Scientist: What is the target?

Colleague: A Streptomyces HicB family antitoxin from a type II toxin-antitoxin system, or possibly one domain of it.

Scientist: Here is its sequence: MADQRVTFHIHYTPDEGGYNALEPVTGTTSWGRDLAEAKAMITEALELYFAEVSREDAEAIAARQADAWSGDVDVTVQAA

And here is the starting design, a 75-residue minibinder: SNIRRAAIMVFIQGESLEELLEDLERKAREKAEELGVSEEEFERVLKRMKRRAEIAYAVSGKRAMVVAMIVEVED

Predicted structure:
């Protein structure tokens, strides 16, 4: 079976002088001192995730991600 | 002294947050020992990894995940 490319969307937040990275579909998380490092770290972490989970779970996630997309919304929140 | 940066990356599993954090500590310690991470640096990094696992669990509800963190190793 050929390898499959799967796109994930990463949530980055500033923390501890660098960036947290969280991938919400798998729960996989990392940190890097800048965005490039955070991206490299979460990429390697996701590769480990897919090396560890069952083939069935990996295929289910990949199929779901094939049709997924992400976008942004602005929300006004009340102060205090 | 010479300090290099390395990563601890572990796949953790558990039926609860408590079990996830226990699995995290065990696996992260094994990796830290392999990398030669000092006890002080490991304690600092483990706290950071646990905090991120707690947040990931709260957001996702997942019982299996990878947690990755940078460590410093003195050569």
């Amino acid at each position: 079976m050929a390898d499959q490319r799967v796109t994930f969307h990463i949530h980055y937040t500033p923390d501890e002088g660098g960036y947290n990275a969280l991938e919400p579909v798998t729960g996989t998380t990392s940190w890097g001192r800048d965005l490039a490092e955070a991206k490299a770290m979460i990429t390697e972490a996701l590769e480990l995730y897919f090396a560890e989970v069952s083939r069935e779970d990996a295929e289910a996630i990949a199929a779901r991600q094939a049709d997924a997309w992400s976008g942004d919304v602005d929300v006004t929140v009340q102060a205090a | 002294s010479n300090i290099r940066r390395a990563a601890i990356m572990v796949f953790i599993q558990g039926e609860s947050l408590e079990e996830l954090l226990e699995d995290l500590e065990r696996k992260a310690r094994e990796k830290a020992e392999e990398l030669g991470v000092s006890e002080e640096e490991f304690e600092r990094v483990l706290k950071r990894m646990k905090r991120r696992a707690e947040i990931a669990y709260a957001v996702s509800g997942k019982r299996a995940m990878v947690v990755a963190m940078i460590v410093e190793v003195e050569d």

Where does it sit?

Colleague: Along the target's strand from Gly27 to Trp31, between a helix bearing Met41 and Tyr49 and an acidic loop bearing Asp15 and Glu16. All structures and binding effects here come from computation, not measurement. Each variant makes substitutions in the working design, meaning the best binder so far.

Scientist: Does Ala68 to Tyr compromise binding relative to the starting design?

Colleague: Yes, the prediction is far worse. Ala68, on the binder's second strand, pairs its backbone with the target's Thr29 and rests against Ser30. With tyrosine, no reliable placement emerges, so I can't describe new contacts. The ring is probably too large.

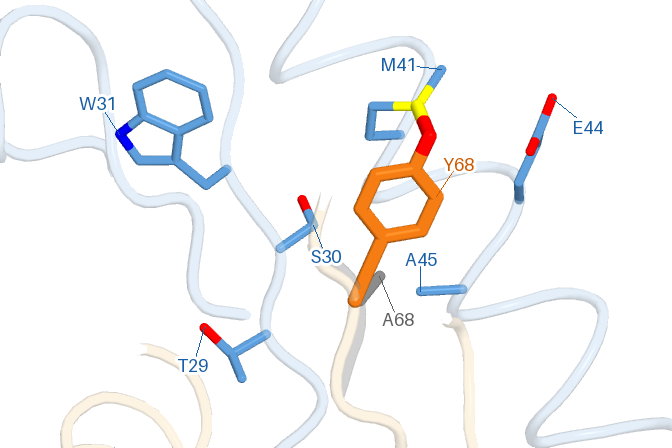
Binder Ala68 to Tyr near target Thr29, Ser30 and Met41, with the old side chain gray, the new one orange and target residues blue. In every panel, a dashed line is a polar contact in that particular model; the text goes by what most predictions agree on, which may be fewer bonds.

Scientist: What is your verdict on Arg52 to His together with Val67 to Thr: help, hindrance or neither?

Colleague: A predicted hindrance. Arg52, on the binder's second helix, forms salt bridges with the target's Asp15 and Glu16. Histidine hydrogen-bonds to Asp15 and Asn20 but, being mostly neutral, makes no salt bridge. On the binder's strand, Thr67 only grazes the target's Thr29, which valine pressed against. Either substitution could be responsible.

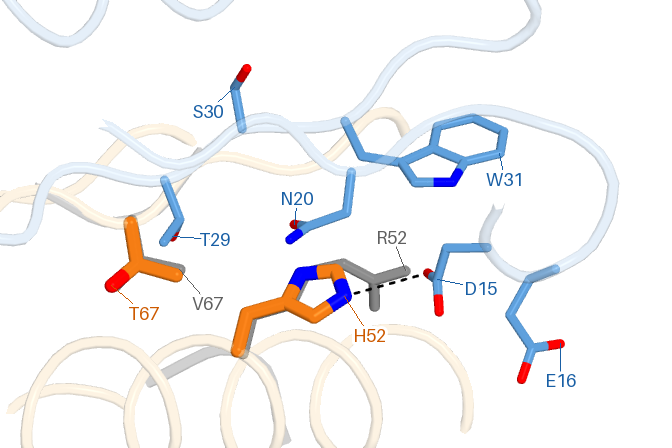
Binder Arg52 to His and Val67 to Thr, with target Asp15, Glu16, Asn20 and Thr29.

Scientist: Following Met65 to His, how does the binder compare with the working design?

Colleague: It is predicted to bind worse. Both side chains lie against the target's Gly27, and histidine adds a hydrogen bond to that residue's backbone. However, the binder's neighboring Val66 loses its backbone hydrogen bond to the target's Thr28, so the new bond may come at the cost of a good fit along the strand.

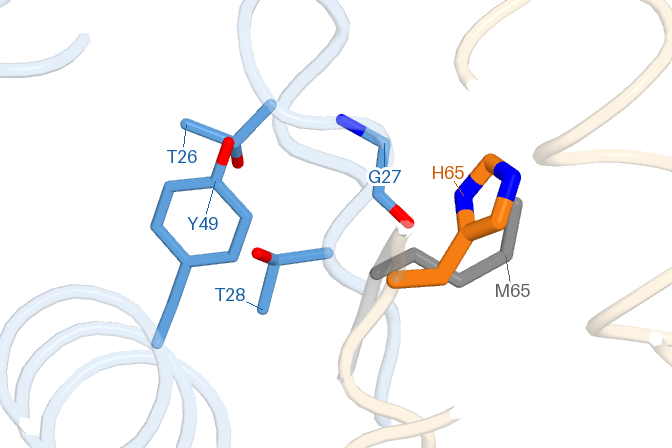
Binder Met65 to His, with target Thr26, Gly27 and Thr28.

Scientist: Should I expect Ala56 to Leu to leave binding intact, or change it?

Colleague: Expect a large change for the worse. Ala56, on the binder's second helix, nestles against the target's Thr29, whereas leucine meets Gly27. The binder's Val59 also leaves the target's Leu22, and Val66 trades its bond to target Thr28 for one to Gly27. I infer that the extra bulk disturbs how the helix seats.

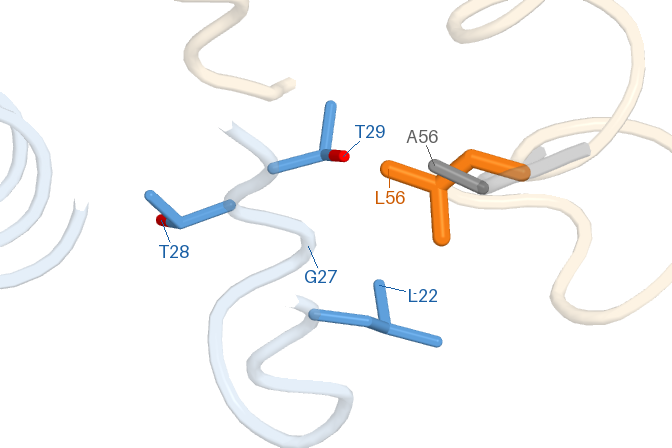
Binder Ala56 to Leu, with target Leu22, Gly27 and Thr29.

Scientist: Does Val66 to Phe compromise binding?

Colleague: Yes, severely, in the prediction. The binder's Val66 sits among the target's Thr28, Ala45, Leu48 and Tyr49, a mostly hydrophobic pocket. Phenylalanine keeps those neighbors and reaches the target's Glu52, but the backbone hydrogen bond to Thr28 goes. Valine's compact shape, which also suits strands, seems to fit better.

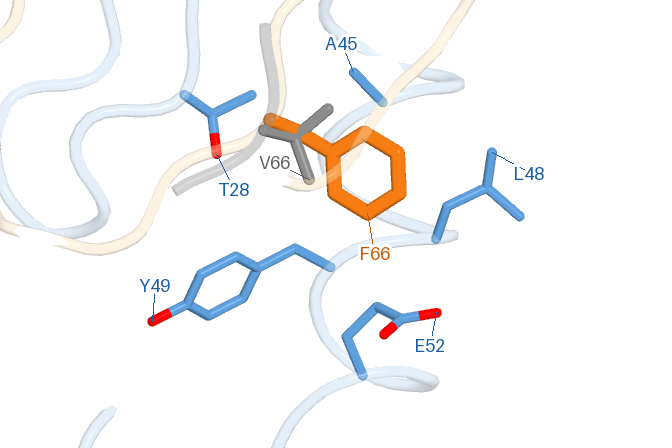
Binder Val66 to Phe, with target Thr28, Ala45, Leu48, Tyr49 and Glu52.

Scientist: And your verdict on Ala68 to Asp?

Colleague: A major hindrance, as modelled. Aspartate keeps the pairing with the target's Thr29 and adds hydrogen bonds to Ser30 and the Trp31 backbone. It also presses against the target's Met41, and the bond from binder Val66 to target Thr28 is lost. Crowding and the cost of burying a charge probably outweigh the new bonds.

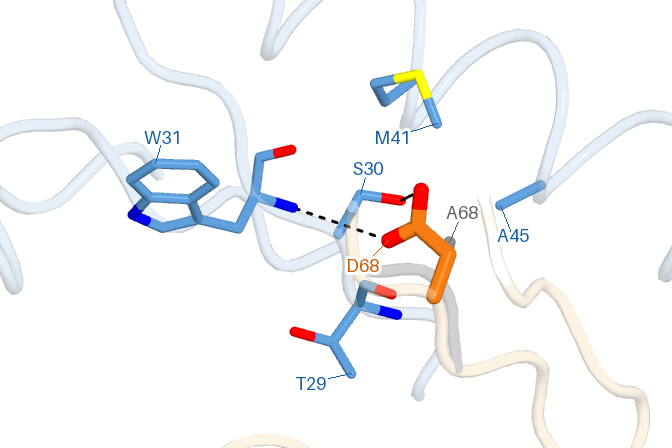
Binder Ala68 to Asp, with target Thr29, Ser30, Trp31 and Met41.

Scientist: Following Ala68 to Gly, how does the binder compare?

Colleague: It is predicted to bind better, and this variant becomes the working design. Glycine gives up alanine's contact with the target's Ser30 but keeps the backbone pairing with Thr29. Glycine is usually unfavorable in a strand, so I suspect space is tight enough here that removing even a methyl group lets the chains settle together.

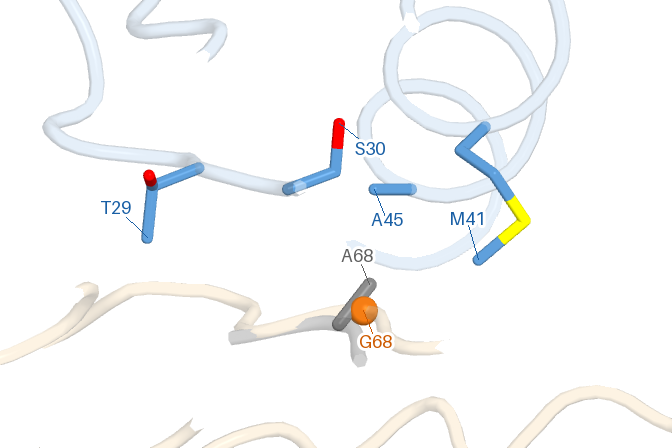
Binder Ala68 to Gly, with target Thr29, Ser30, Met41 and Ala45.

Scientist: Should I expect Arg51 to Ile with Lys62 to Ala to leave binding intact?

Colleague: No, expect it to be much worse. The binder's helical Arg51 forms a salt bridge with the target's Asp15, while isoleucine makes no lasting contact. Lys62, in a binder loop, hydrogen-bonds to the backbone of target Val25 and lies along Thr26 and Gly27, whereas alanine just brushes Thr26. The salt bridge from binder Arg52 to target Glu16 also goes. I can't divide the blame between the substitutions.

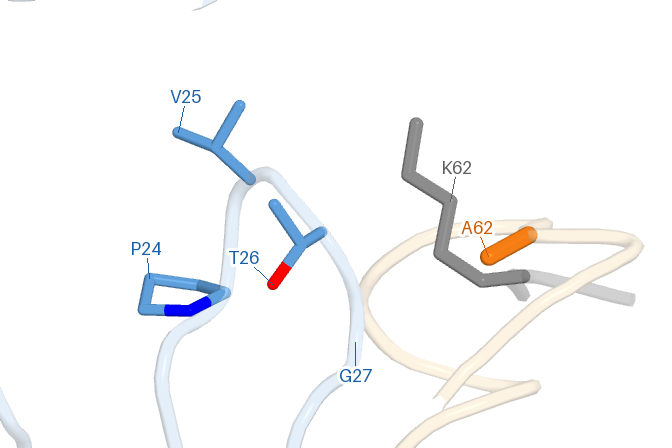
Binder Lys62 to Ala, with target Val25, Thr26 and Gly27.

Scientist: Does Ile55 to Ser compromise binding relative to the working design?

Colleague: Yes, the modelled binding is worse. Ile55, on the binder's second helix, only skims the target's Asp15 and Asn20, and serine has no consistent contact. That small difference hardly explains the result. Serine is a poorer helix former and may support this segment less well.

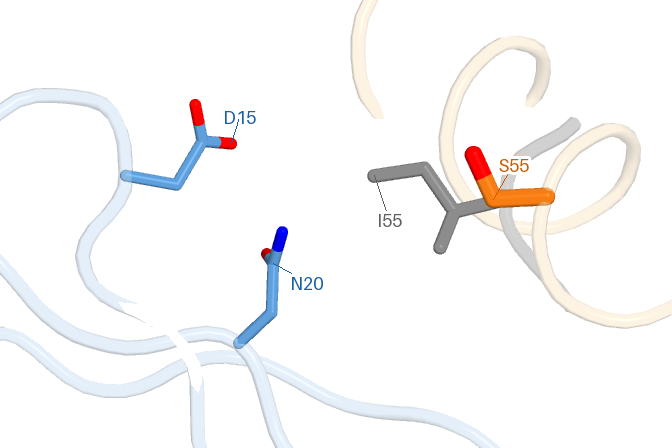
Binder Ile55 to Ser, with target Asp15 and Asn20.

Scientist: Is Ile70 to His a help, a hindrance or neither?

Colleague: Neither, really, by the prediction, so isoleucine stays. On the binder's second strand, both residues lean against the target's Glu37 and Met41, and histidine adds a hydrogen bond to Glu37. This partly polar spot seems to accept either chemistry.

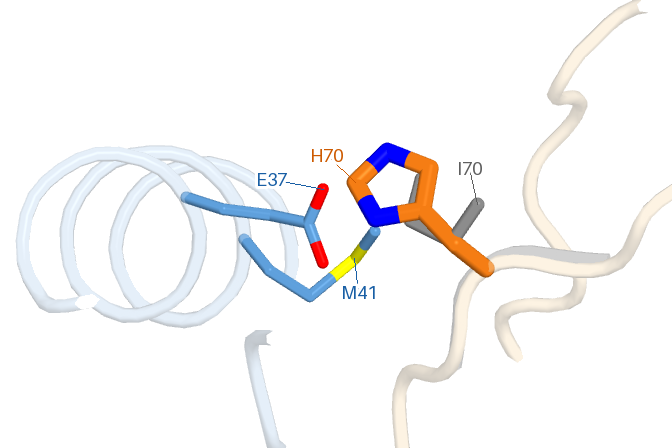
Binder Ile70 to His, with target Glu37 and Met41.

Scientist: Following Met9 to Ala, how does the binder compare?

Colleague: It is predicted to bind comparably, and the working design is unchanged. Met9, on the binder's first strand, covers the target's Met41, Glu44 and Ala45, while alanine makes only glancing contact with Leu48. Apparently that coverage contributes less than its extent suggests.

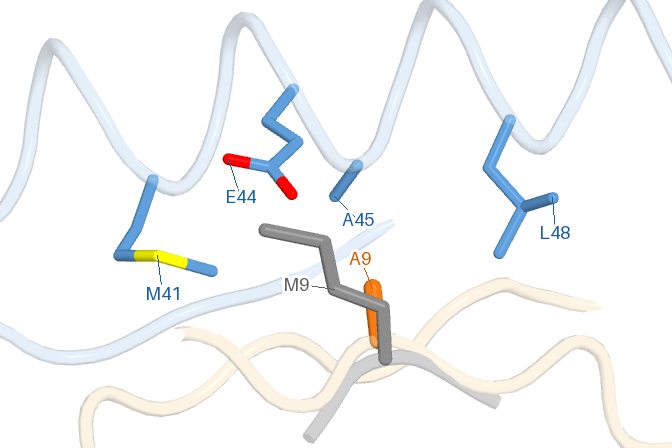
Binder Met9 to Ala, with target Met41, Glu44, Ala45 and Leu48.

Scientist: Should I expect Gly68 to Ser to change binding?

Colleague: Yes, expect it to get far worse. Serine keeps the pairing with the target's Thr29, adds a hydrogen bond to its backbone and touches Ser30. Meanwhile the binder's Ala7 and Met9 lose contact with the target's Met41. Even this small side chain may wedge the surfaces apart, which fits tyrosine and aspartate faring badly and glycine beating alanine.

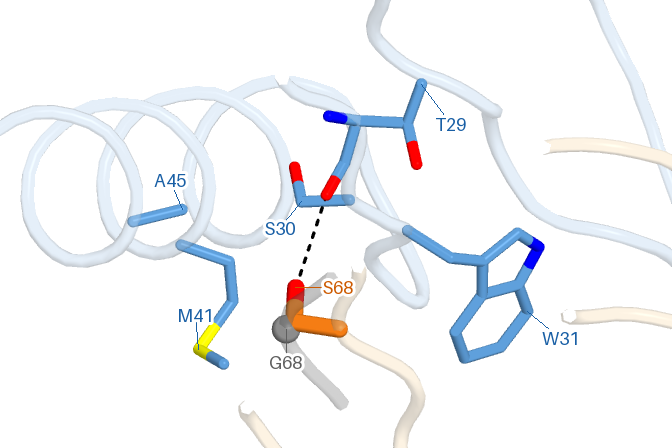
Binder Gly68 to Ser, with target Thr29, Ser30 and Met41.

Scientist: Does Val10 to Met compromise binding?

Colleague: Yes, heavily, according to the prediction. Either residue, on the binder's first strand, has only slight contact with the target's Leu48, so the direct contacts don't explain it. Perhaps methionine disturbs the binder's own fold, since contacts between its second helix and the target also shift.

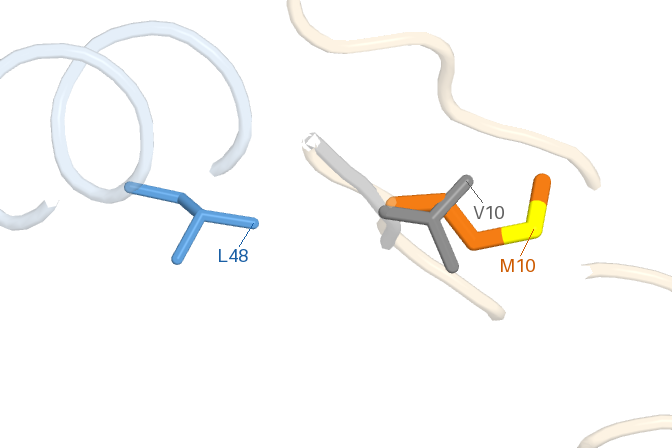
Binder Val10 to Met, with target Leu48.

Scientist: What is your verdict on Arg52 to Asp?

Colleague: A large predicted hindrance. Arginine makes salt bridges with the target's Asp15 and Glu16, hydrogen-bonds to Asn20 and lies against Thr29 and Trp31. Aspartate retains only the Thr29 contact, and the binder shifts position. A short, negative side chain probably both falls short of these partners and repels the acidic loop.

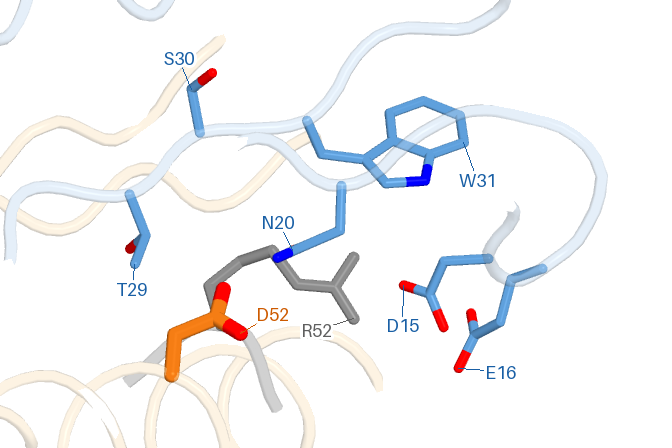
Binder Arg52 to Asp, with target Asp15, Glu16, Asn20, Thr29 and Trp31.

Scientist: Following Phe11 to Leu, how does the binder compare?

Colleague: Its predicted binding is much worse. Phe11, on the binder's first strand, spans the target's Tyr49, Glu52 and Val53. Leucine still meets Tyr49 and Glu52 but misses Val53. Being hydrophobic seems insufficient here, and the ring's reach and flat face probably matter.

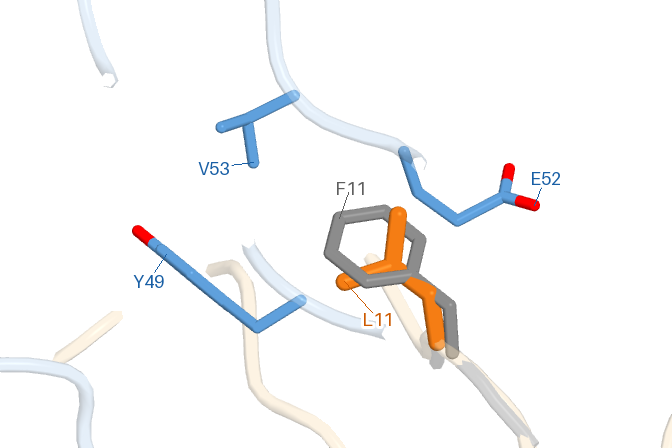
Binder Phe11 to Leu, with target Tyr49, Glu52 and Val53.

Scientist: Should I expect Ala64 to Arg with Ile70 to Pro to leave binding intact, or change it?

Colleague: Expect a change for the better, and both substitutions join the working design. On the binder's second strand, Ala64 scarcely reaches the target's Thr26 and Tyr49. Arginine hydrogen-bonds to Tyr49, rests on Val53 and forms a salt bridge with Asp57. Proline keeps isoleucine's contacts with the target's Glu37 and Met41 and adds Trp31. Both look plausible as contributors, but neither is tested alone.

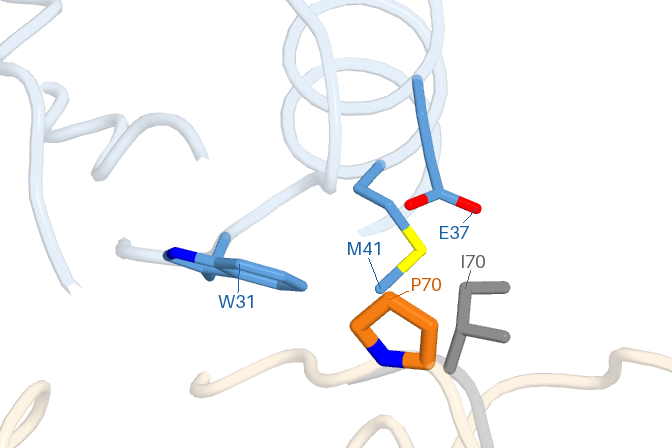
Binder Ile70 to Pro, with target Trp31, Glu37 and Met41.

Scientist: Does Arg48 to Ala with Arg52 to Lys compromise binding relative to that design?

Colleague: No, it is predicted to roughly match it, so both arginines stay. Alanine loses the salt bridge from the binder's helix to the target's Glu16. Lysine also gives up Glu16, along with Thr29, but keeps the Asp15 salt bridge, the Asn20 hydrogen bond and contact with Ser30 and Trp31. Bridging to Glu16 therefore looks dispensable, at least while those others hold.

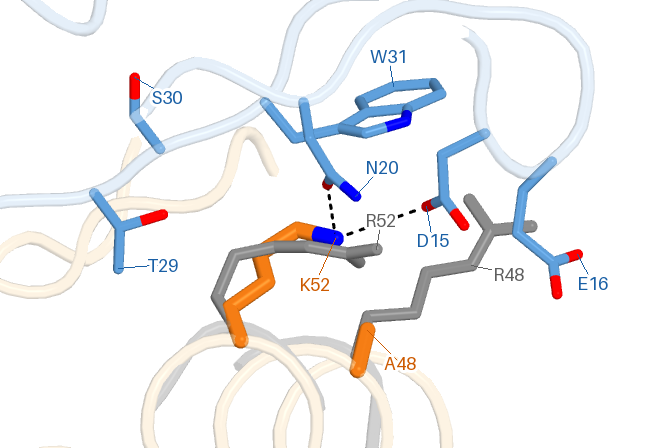
Binder Arg52 to Lys and Arg48 to Ala, with target Asp15, Glu16, Asn20 and Trp31.

Scientist: Which design is best overall?

Colleague: The one carrying Ala68 to Gly, Ala64 to Arg and Ile70 to Pro. It is predicted to bind far better than the start, with a confidently modelled interface. Its sequence is: SNIRRAAIMVFIQGESLEELLEDLERKAREKAEELGVSEEEFERVLKRMKRRAEIAYAVSGKRRMVVGMPVEVED

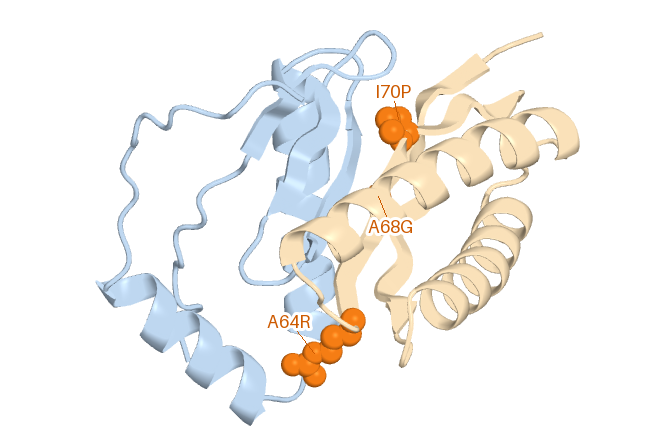
The whole final complex, with the target pale blue, the binder pale orange and side chains that differ from the start as orange spheres.

Scientist: So what does this target want from a binder?

Colleague: The predictions favor a strand paired closely with the target's Thr28 and Thr29, with glycine at binder position 68 and compact valine at 66. They favor small alanine at binder position 56, phenylalanine at 11 against the target's Tyr49 and Val53, and a long, positive side chain at 52 facing the target's Asp15 and Asn20. Arg64 and Pro70 are favored as a pair.

The binder's Val10, Ile55 and Met65 are best kept, as are Arg51 and Lys62, though those two are only tested together. Positions 9 and 70, and probably 48, look more forgiving. The things to avoid are extra bulk at binder positions 56, 66 and 68, negative charge at 52, and new hydrogen bonds that come at the expense of a close fit along the target's strand.